# Nanobody design against an anti-sigma factor antagonist from Phycisphaerae bacterium

Target: MAETRSPLTVTNHKDIAVVEFRESKILDELNILQIQQSLNELITSRDRCKILLDFANVEHLTSAALGMLINVNNSIRSQNGQLRLASIRPQLLEVFTITKLNKLFRILPTREEALASFE

Starting nanobody binder (numbered sequentially, not by an antibody scheme): QVQLQESGGGLVQPGGSLTLSCAASGYTYEIYVTGWFRQAPGKENEGVAAINGDGSRATYADSVKGRFTISRDNAKDTVYLRMNSLKPEDTAIYYCASLGRDRRTGYSYMYWGQGTQVTVSS

A model of the two together, with the target as the first chain:
Amino acid sequence: MAETRSPLTVTNHKDIAVVEFRESKILDELNILQIQQSLNELITSRDRCKILLDFANVEHLTSAALGMLINVNNSIRSQNGQLRLASIRPQLLEVFTITKLNKLFRILPTREEALASFE
Amino acid sequence: QVQLQESGGGLVQPGGSLTLSCAASGYTYEIYVTGWFRQAPGKENEGVAAINGDGSRATYADSVKGRFTISRDNAKDTVYLRMNSLKPEDTAIYYCASLGRDRRTGYSYMYWGQGTQVTVSS
């Protein structure tokens, strides 16, 4: 059966789930709900999950997107998993700094650095 | 715990209108987004529309743009989906979903209602 559009592309690098936001330059309200549902399924399907969110395609974040990321972080940590955020554009990094979310998340400049950072 | 209750579904003729309501209760938490999904028999669940917590941003699936309007009334903790120019292909069970955070625990969940049936037939 041909699937309709998943908001995520998920590939494995060893035991790390590498997640891309496939068609979304803007993490808007509708795709945030779809993304959260997909990530919840991914998180619950793995024990002590290792998840890398690659923001290379993302140009804009809403405040709701930040709330989603907090939710995802909490879910991953509750099962002793690890979360890394990678490839966040410089103008978007300022949002994390202003909100102090840069202290909550492990953020790395590139996918490769993020992959190397998992313990 | 958040509870979501949908209402306003029913039978309507093609070209007609309905307004769905999603009333939230049972929580004192930060809501980031509330939206509508629909599922027709034998088909996968699809996103329809979503609105952020203060109502300043709304997003629609291409299939409903120009026909559906999502809005919210935070005094009533209710989100509305006004559906105009309804077509038979809009026939589905419509589900409300909300993403929110419990400030006490820091955990957040996506909450779902039980669904309301919309049937568009001549």

Every structure and binding outcome here is computed rather than measured.

## Candidate 1

Problem: Binder V33 in CDR1 rests on target E29 and L33, and binder S108 in CDR3 on target N71. Is predicted binding lower or higher after V33D and S108T?

Solution: Much lower, with no reliable pose. Aspartate would put a negative charge beside the target's acidic E29 and greasy L33, a plausible cause, though T108 may contribute.

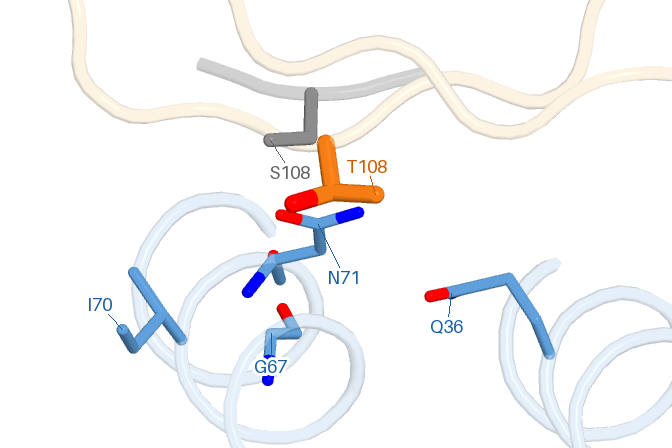
S108T overlaid on the parent's pose near target G67 and N71, with the old side chain gray, the new one orange and target residues blue. These views use one predicted model apiece and draw its polar contacts as dashes; the description keeps to bonds found in a majority of the models.

## Candidate 2

Problem: Binder N52 in CDR2 touches target E29, and binder S108 touches target N71. Would N52H and S108K strengthen the modelled grip?

Solution: No, they weaken it, and the binder's placement becomes uncertain. Both new side chains are larger and may fit poorly where small polar ones sat.

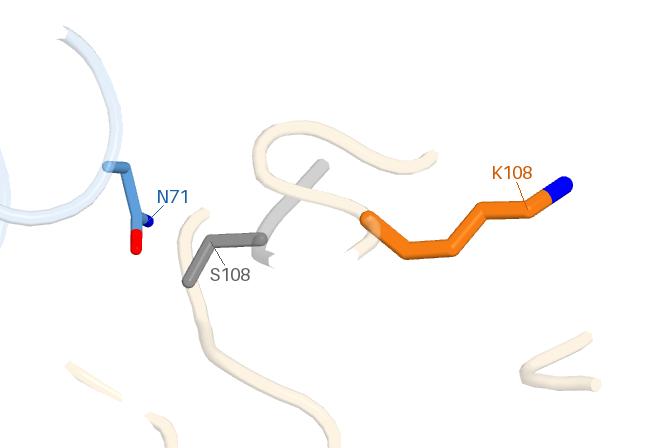
S108K beside target N71.

## Candidate 3

Problem: Binder G35 in CDR1 grazes target L33, and binder I51 in CDR2 grazes target E29. Do G35M and I51A make a better or a worse predicted binder?

Solution: A far worse one, without a dependable pose. Such faint contacts explain little. Adding bulk at 35 while removing it at 51 may disturb the nanobody's own packing.

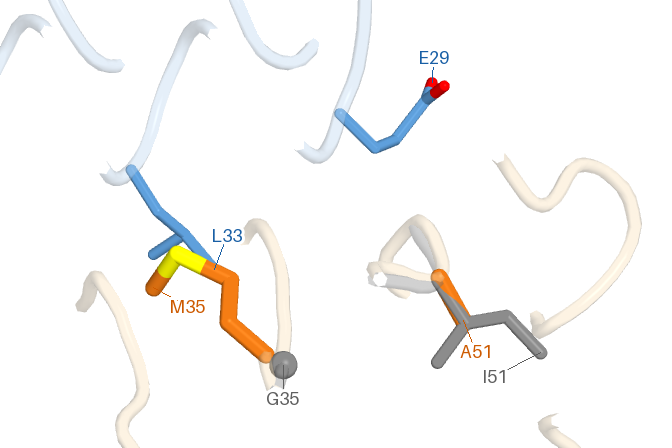
G35M and I51A overlaid on the parent's pose, with target E29 and L33.

## Candidate 4

Problem: Binder V33 meets target E29 and L33, while binder L99 and S108 in CDR3 meet target M68 and N71, respectively. What is the expected effect of V33F, L99Y and S108N?

Solution: They are expected to diminish binding sharply. No convincing pose emerges. Two new aromatic rings might crowd this arrangement, but no single mutation can be blamed.

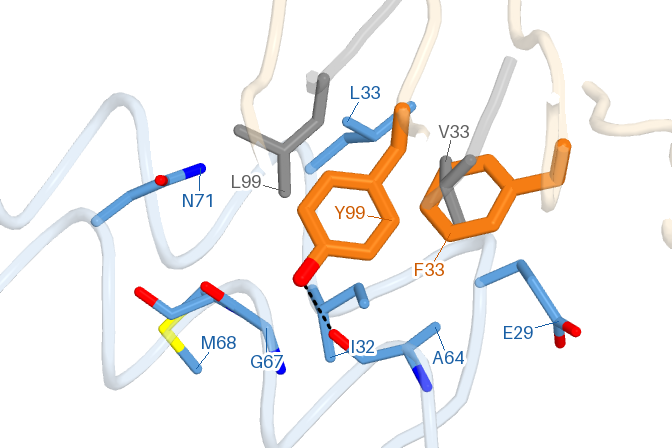
L99Y and V33F near target E29, L33, A64 and M68.

## Candidate 5

Problem: In CDR3, binder L99 lies against target M68, binder S108 against target N71, and binder M110 against target L33 and Q36. How would you describe the predicted impact of L99Y, S108N and M110Q?

Solution: Strongly negative, most likely, and the complex is poorly defined. L99Y and S108N recur from candidate 4, which raises suspicion without isolating either.

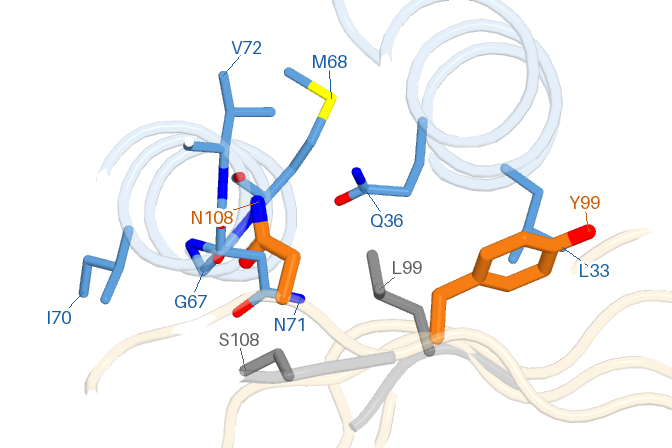
L99Y and S108N overlaid on the parent's pose near target L33, M68 and N71.

## Candidate 6

Problem: Binder N52 contacts target E29, and binder L99 contacts target M68. Is computed binding lower or higher after N52S and L99Y?

Solution: Far lower, again with no trustworthy pose. Three candidates with Y99 now fare badly, suggesting that the ring is hard to accommodate in this parent, although it always comes with other mutations.

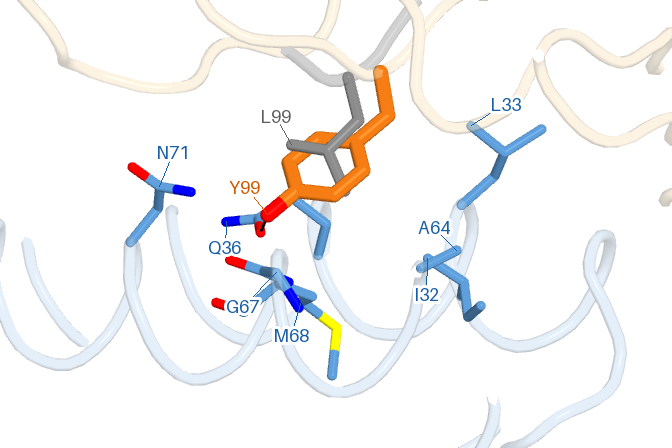
L99Y among target I32, L33, Q36 and M68.

## Candidate 7

Problem: Binder R57 in CDR2 forms a salt bridge with target E29, binder L99 touches target M68, and binder G106 in CDR3 has no lasting contact. Would R57V, L99I and G106L strengthen the predicted grip?

Solution: No, they weaken it greatly, leaving no settled pose. Valine cannot keep the salt bridge, and the other two mutations may restrict the shape of CDR3.

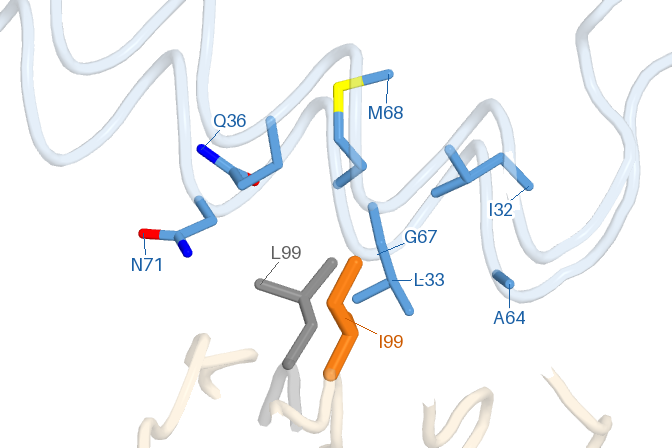
L99I near target L33, A64 and M68.

## Candidate 8

Problem: Binder N52 and R57 both meet target E29, the arginine through a salt bridge, and binder S108 meets target N71. Do N52S, R57S and S108L give a better or a worse binder in the prediction?

Solution: A much worse one, which cannot be placed reliably. Two short serines probably leave target E29 less well partnered, while leucine offers N71 no side-chain hydrogen bond.

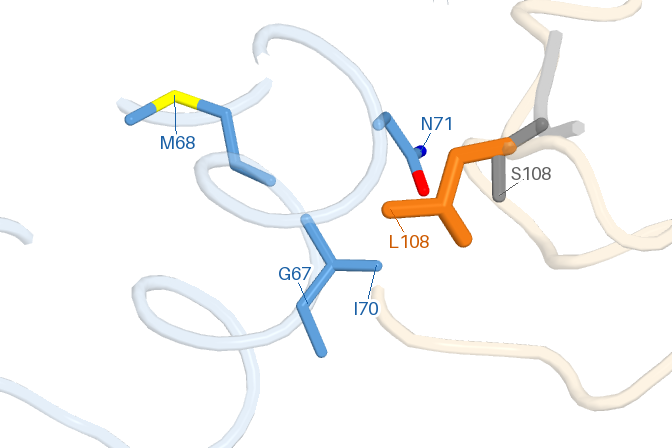
S108L overlaid on the parent's pose beside target G67, M68 and N71.

## Candidate 9

Problem: Binder R57 pairs with target E29, binder L99 rests on target M68, and neighbouring binder G100 makes no steady contact. What should we expect from R57I, L99N and G100S?

Solution: Greatly diminished predicted binding, with no credible pose. Losing the charge pair and putting a polar amide against methionine could both be costly.

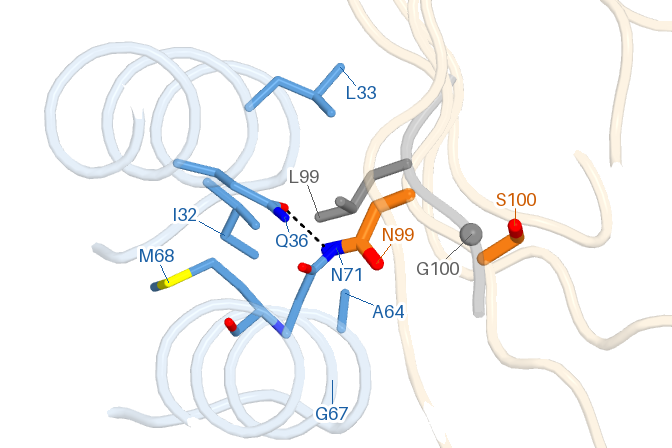
L99N and G100S near target L33, Q36 and M68.

## Candidate 10

Problem: Binder Y32 in CDR1 covers target A64 and G67, and binder N52 touches target E29. What is the modelled impact of Y32F and N52M?

Solution: Very negative, most likely, and the pose is unresolved. Both mutations remove polar groups. Every replacement of N52 accompanies a decline, so asparagine may suit the E29 loop, but it is never tested alone.

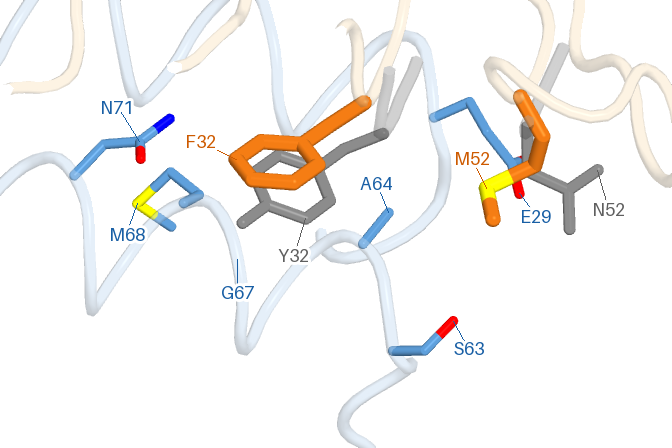
Y32F and N52M with target E29, A64 and G67.

## Candidate 11

Problem: Binder Y32 lies on target A64 and G67, binder Y107 in CDR3 on target N74, and binder S108 on target N71. Is predicted binding lower or higher after Y32R, Y107F and S108G?

Solution: Neither; essentially the same. Binder R32 keeps only target G67, binder F107 reaches target N74 and S78, and binder G108 merely brushes target N71, N74 and S75. Small gains and losses may cancel. The starting design remains the parent.

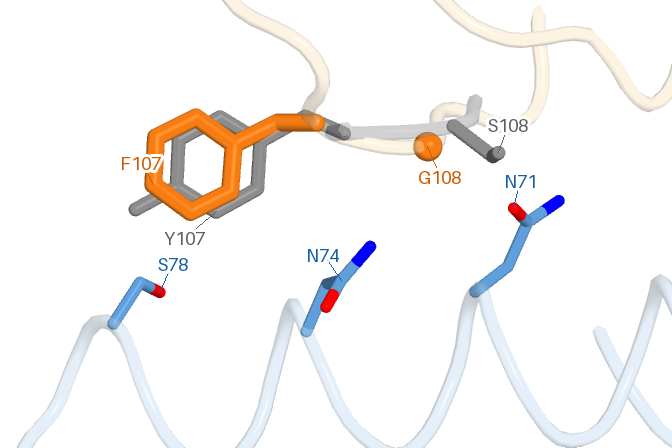
S108G and Y107F beside target N71, N74 and S78.

## Candidate 12

Problem: Binder V33 touches target E29 and L33, binder S108 touches target N71, and binder M110 touches target L33 and Q36. Would V33F, S108N and M110Q strengthen the computed grip?

Solution: Yes, they strengthen it, and all three pass into the new parent. Binder F33 spreads over target E29, I32, L33 and A64, while binder N108 stays on target N71. Binder Q110 packs against target L33 and hydrogen bonds to its backbone, as well as to Q36 and Q37.

The pose shifts. In the binder's framework, F37 gains target L30, and E44 meets target R5 and forms a salt bridge with target R22. Binder Y32 leaves target A64 and G67, and binder A50 leaves target L30.

A ring on the hydrophobic patch and an amide among the glutamines plausibly complement each other. Candidates 4 and 5 each carry two of these mutations with L99Y in place of the third, so the credit stays with the combination.

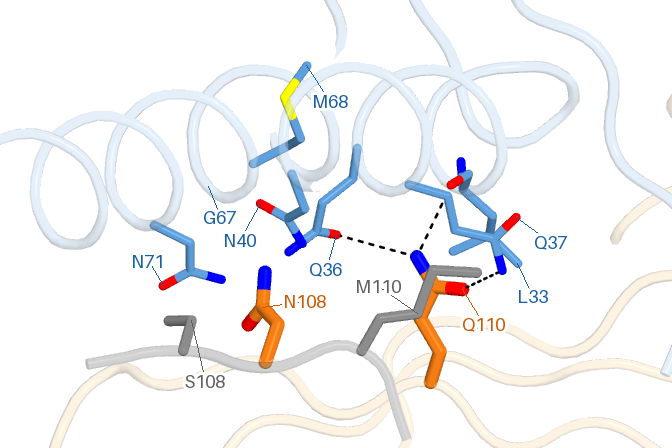
M110Q and S108N with target L33, Q36, Q37 and N71.

## Candidate 13

Problem: Binder Y29 in CDR1 has no steady contact, and binder L99 now rests on target L33. Do Y29S and L99Y make a better or a worse predicted binder?

Solution: Neither; it stays comparable, so the parent is unchanged. Binder S29 makes no steady contact either, while binder Y99 keeps target L33 and adds a hydrogen bond to target Q36. The shifted pose apparently has room for tyrosine, but the extra bond brings no clear net gain.

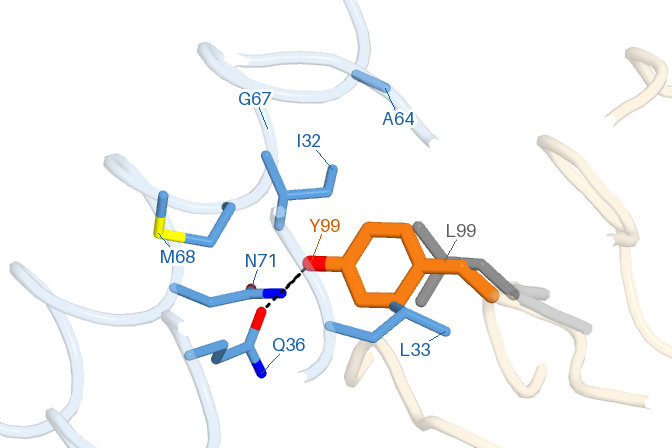
L99Y beside target L33 and Q36.

## Candidate 14

Problem: In CDR3, binder R103 and R104 have no persistent contacts, and binder G106 just brushes target N71. What is the expected effect of R103P, R104E and G106Q?

Solution: Binding is expected to fall steeply, and no firm pose remains. The parent's contacts do not explain this. Adding proline, reversing a charge and losing glycine may reshape the loop.

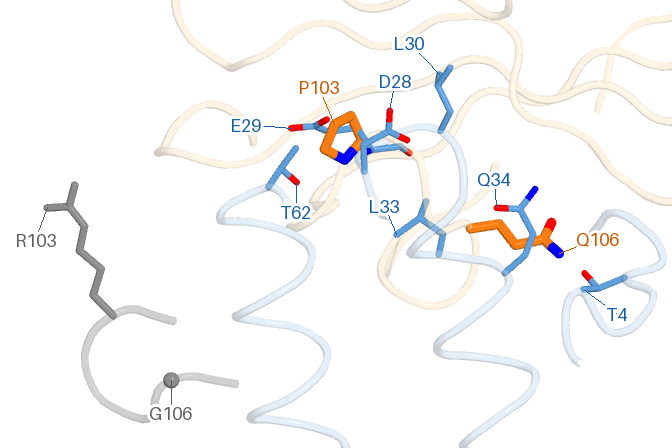
G106Q and R103P overlaid on the parent's pose, with target D28, E29, L30 and L33.

## Candidate 15

Problem: Binder F33 covers target E29, I32, L33 and A64, binder L99 meets target L33, and binder Y107 grazes target N71. How would you describe the predicted impact of F33L, L99I and Y107F?

Solution: Severely negative, most likely, with the docking left uncertain. Leucine may cover the patch less fully than a ring, and isoleucine branches closer to the backbone. F107 is tolerated in candidate 11, though on a different parent.

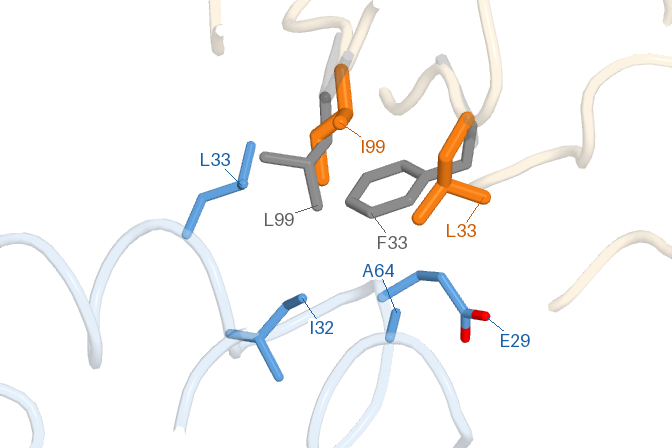
F33L and L99I overlaid on the parent's pose near target E29, I32, L33 and A64.

## Candidate 16

Problem: Binder F33 spans target E29, I32, L33 and A64, binder L99 touches target L33, and binder Y107 lightly meets target N71. Is modelled binding lower or higher after F33I, L99D and Y107G?

Solution: Much lower, with no reliable placement. The ring at 33 is lost again, aspartate would face a hydrophobic surface, and glycine may loosen CDR3. Any of these could matter.

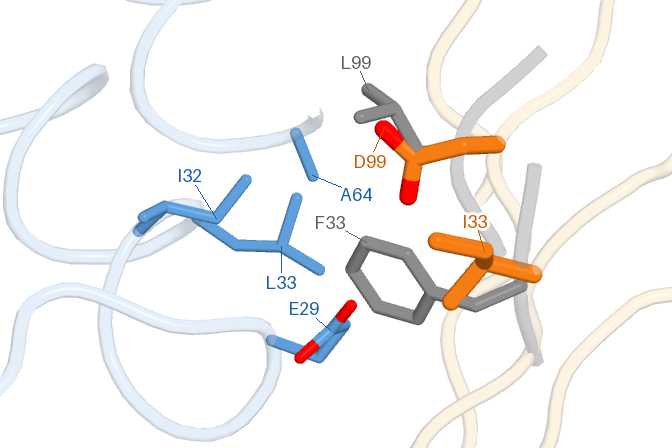
F33I and L99D with target E29, I32, L33 and A64.

## Candidate 17

Problem: Binder A50 in CDR2 sits against target E29, binder L99 against target L33, and binder Y107 only skims target N71. Would A50M, L99I and Y107M strengthen the predicted grip?

Solution: No, they weaken it drastically, and no dependable pose appears. Methionine may overfill the space at 50. All three candidates with I99 fare badly, hinting that its shape is unsuitable, although it is never isolated.

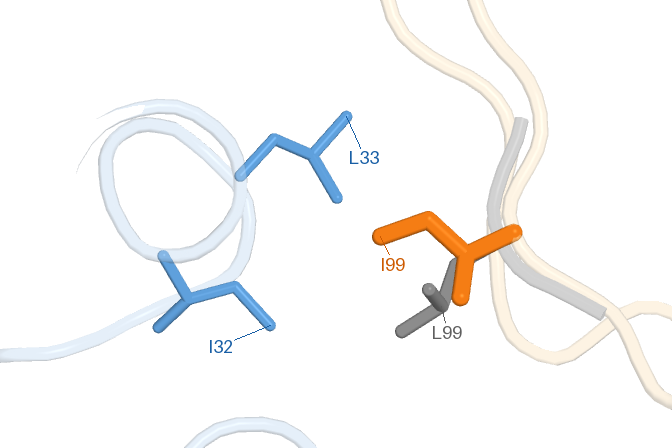
L99I next to target I32 and L33.

## Candidate 18

Problem: Binder L99 rests on target L33, and binder G100 has no steady contact. Do L99Y and G100L give a better or a worse computed binder?

Solution: A better one, and both mutations are kept. Binder Y99 packs against target I32, L33, Q36 and M68 and hydrogen bonds to Q36. Binder Y32 regains target A64, while binder F37 loses target Q34 and binder E44 loses its salt bridge to target R22.

Binder L100 makes no steady target contact. Since Y99 paired with Y29S changes little, L100 may help indirectly by shaping the loop so that the ring seats more fully.

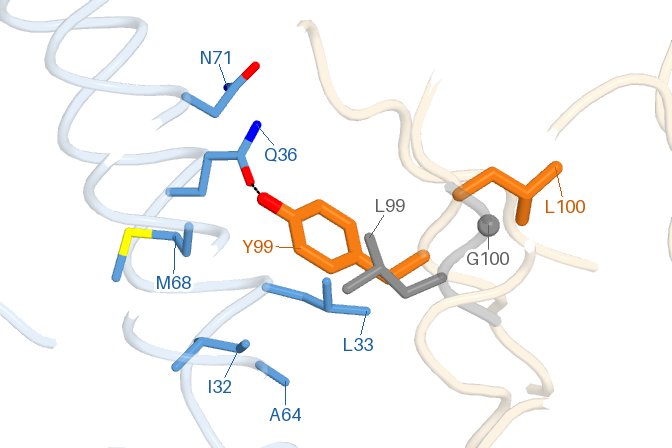
L99Y and G100L near target I32, L33, Q36 and M68.

## The best design

Candidate 18 is best overall, carrying V33F, L99Y, G100L, S108N and M110Q. It is predicted to bind far better than the starting design, with moderate confidence in its interface.

Sequence: QVQLQESGGGLVQPGGSLTLSCAASGYTYEIYFTGWFRQAPGKENEGVAAINGDGSRATYADSVKGRFTISRDNAKDTVYLRMNSLKPEDTAIYYCASYLRDRRTGYNYQYWGQGTQVTVSS

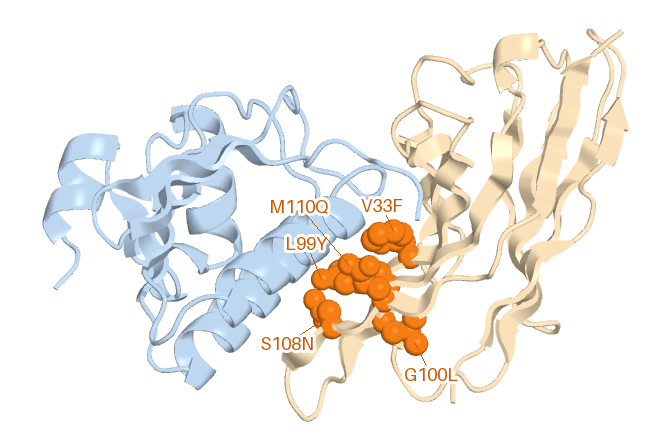
The whole final complex, with the target pale blue, the binder pale orange and the side chains that differ from the start as orange spheres.

## What this target wants

The predictions favor aromatic cover for the helical patch of target I32, L33, A64 and M68. Binder F33 and Y99 supply it, while framework F37 and W112 also lean on target L33. Tyrosine at 99 adds a hydrogen bond to target Q36, but it accompanies a gain only with L100 and the F33, N108 and Q110 combination.

At the polar rim, the predictions favor amides. Binder Q110 hydrogen bonds to target Q37 and the L33 backbone. Binder N108 bonds to the target G67 backbone and, through its own backbone, to target N71. Target N74 takes packing from binder Y107 and a backbone hydrogen bond from binder G106.

The disfavored choices all come from combined mutations, so they are tentative: acidic residues at binder 33 or 99, isoleucine or asparagine at 99, giving up the ring at 33, added bulk at 35 or 50, and replacing N52, R57 or G106.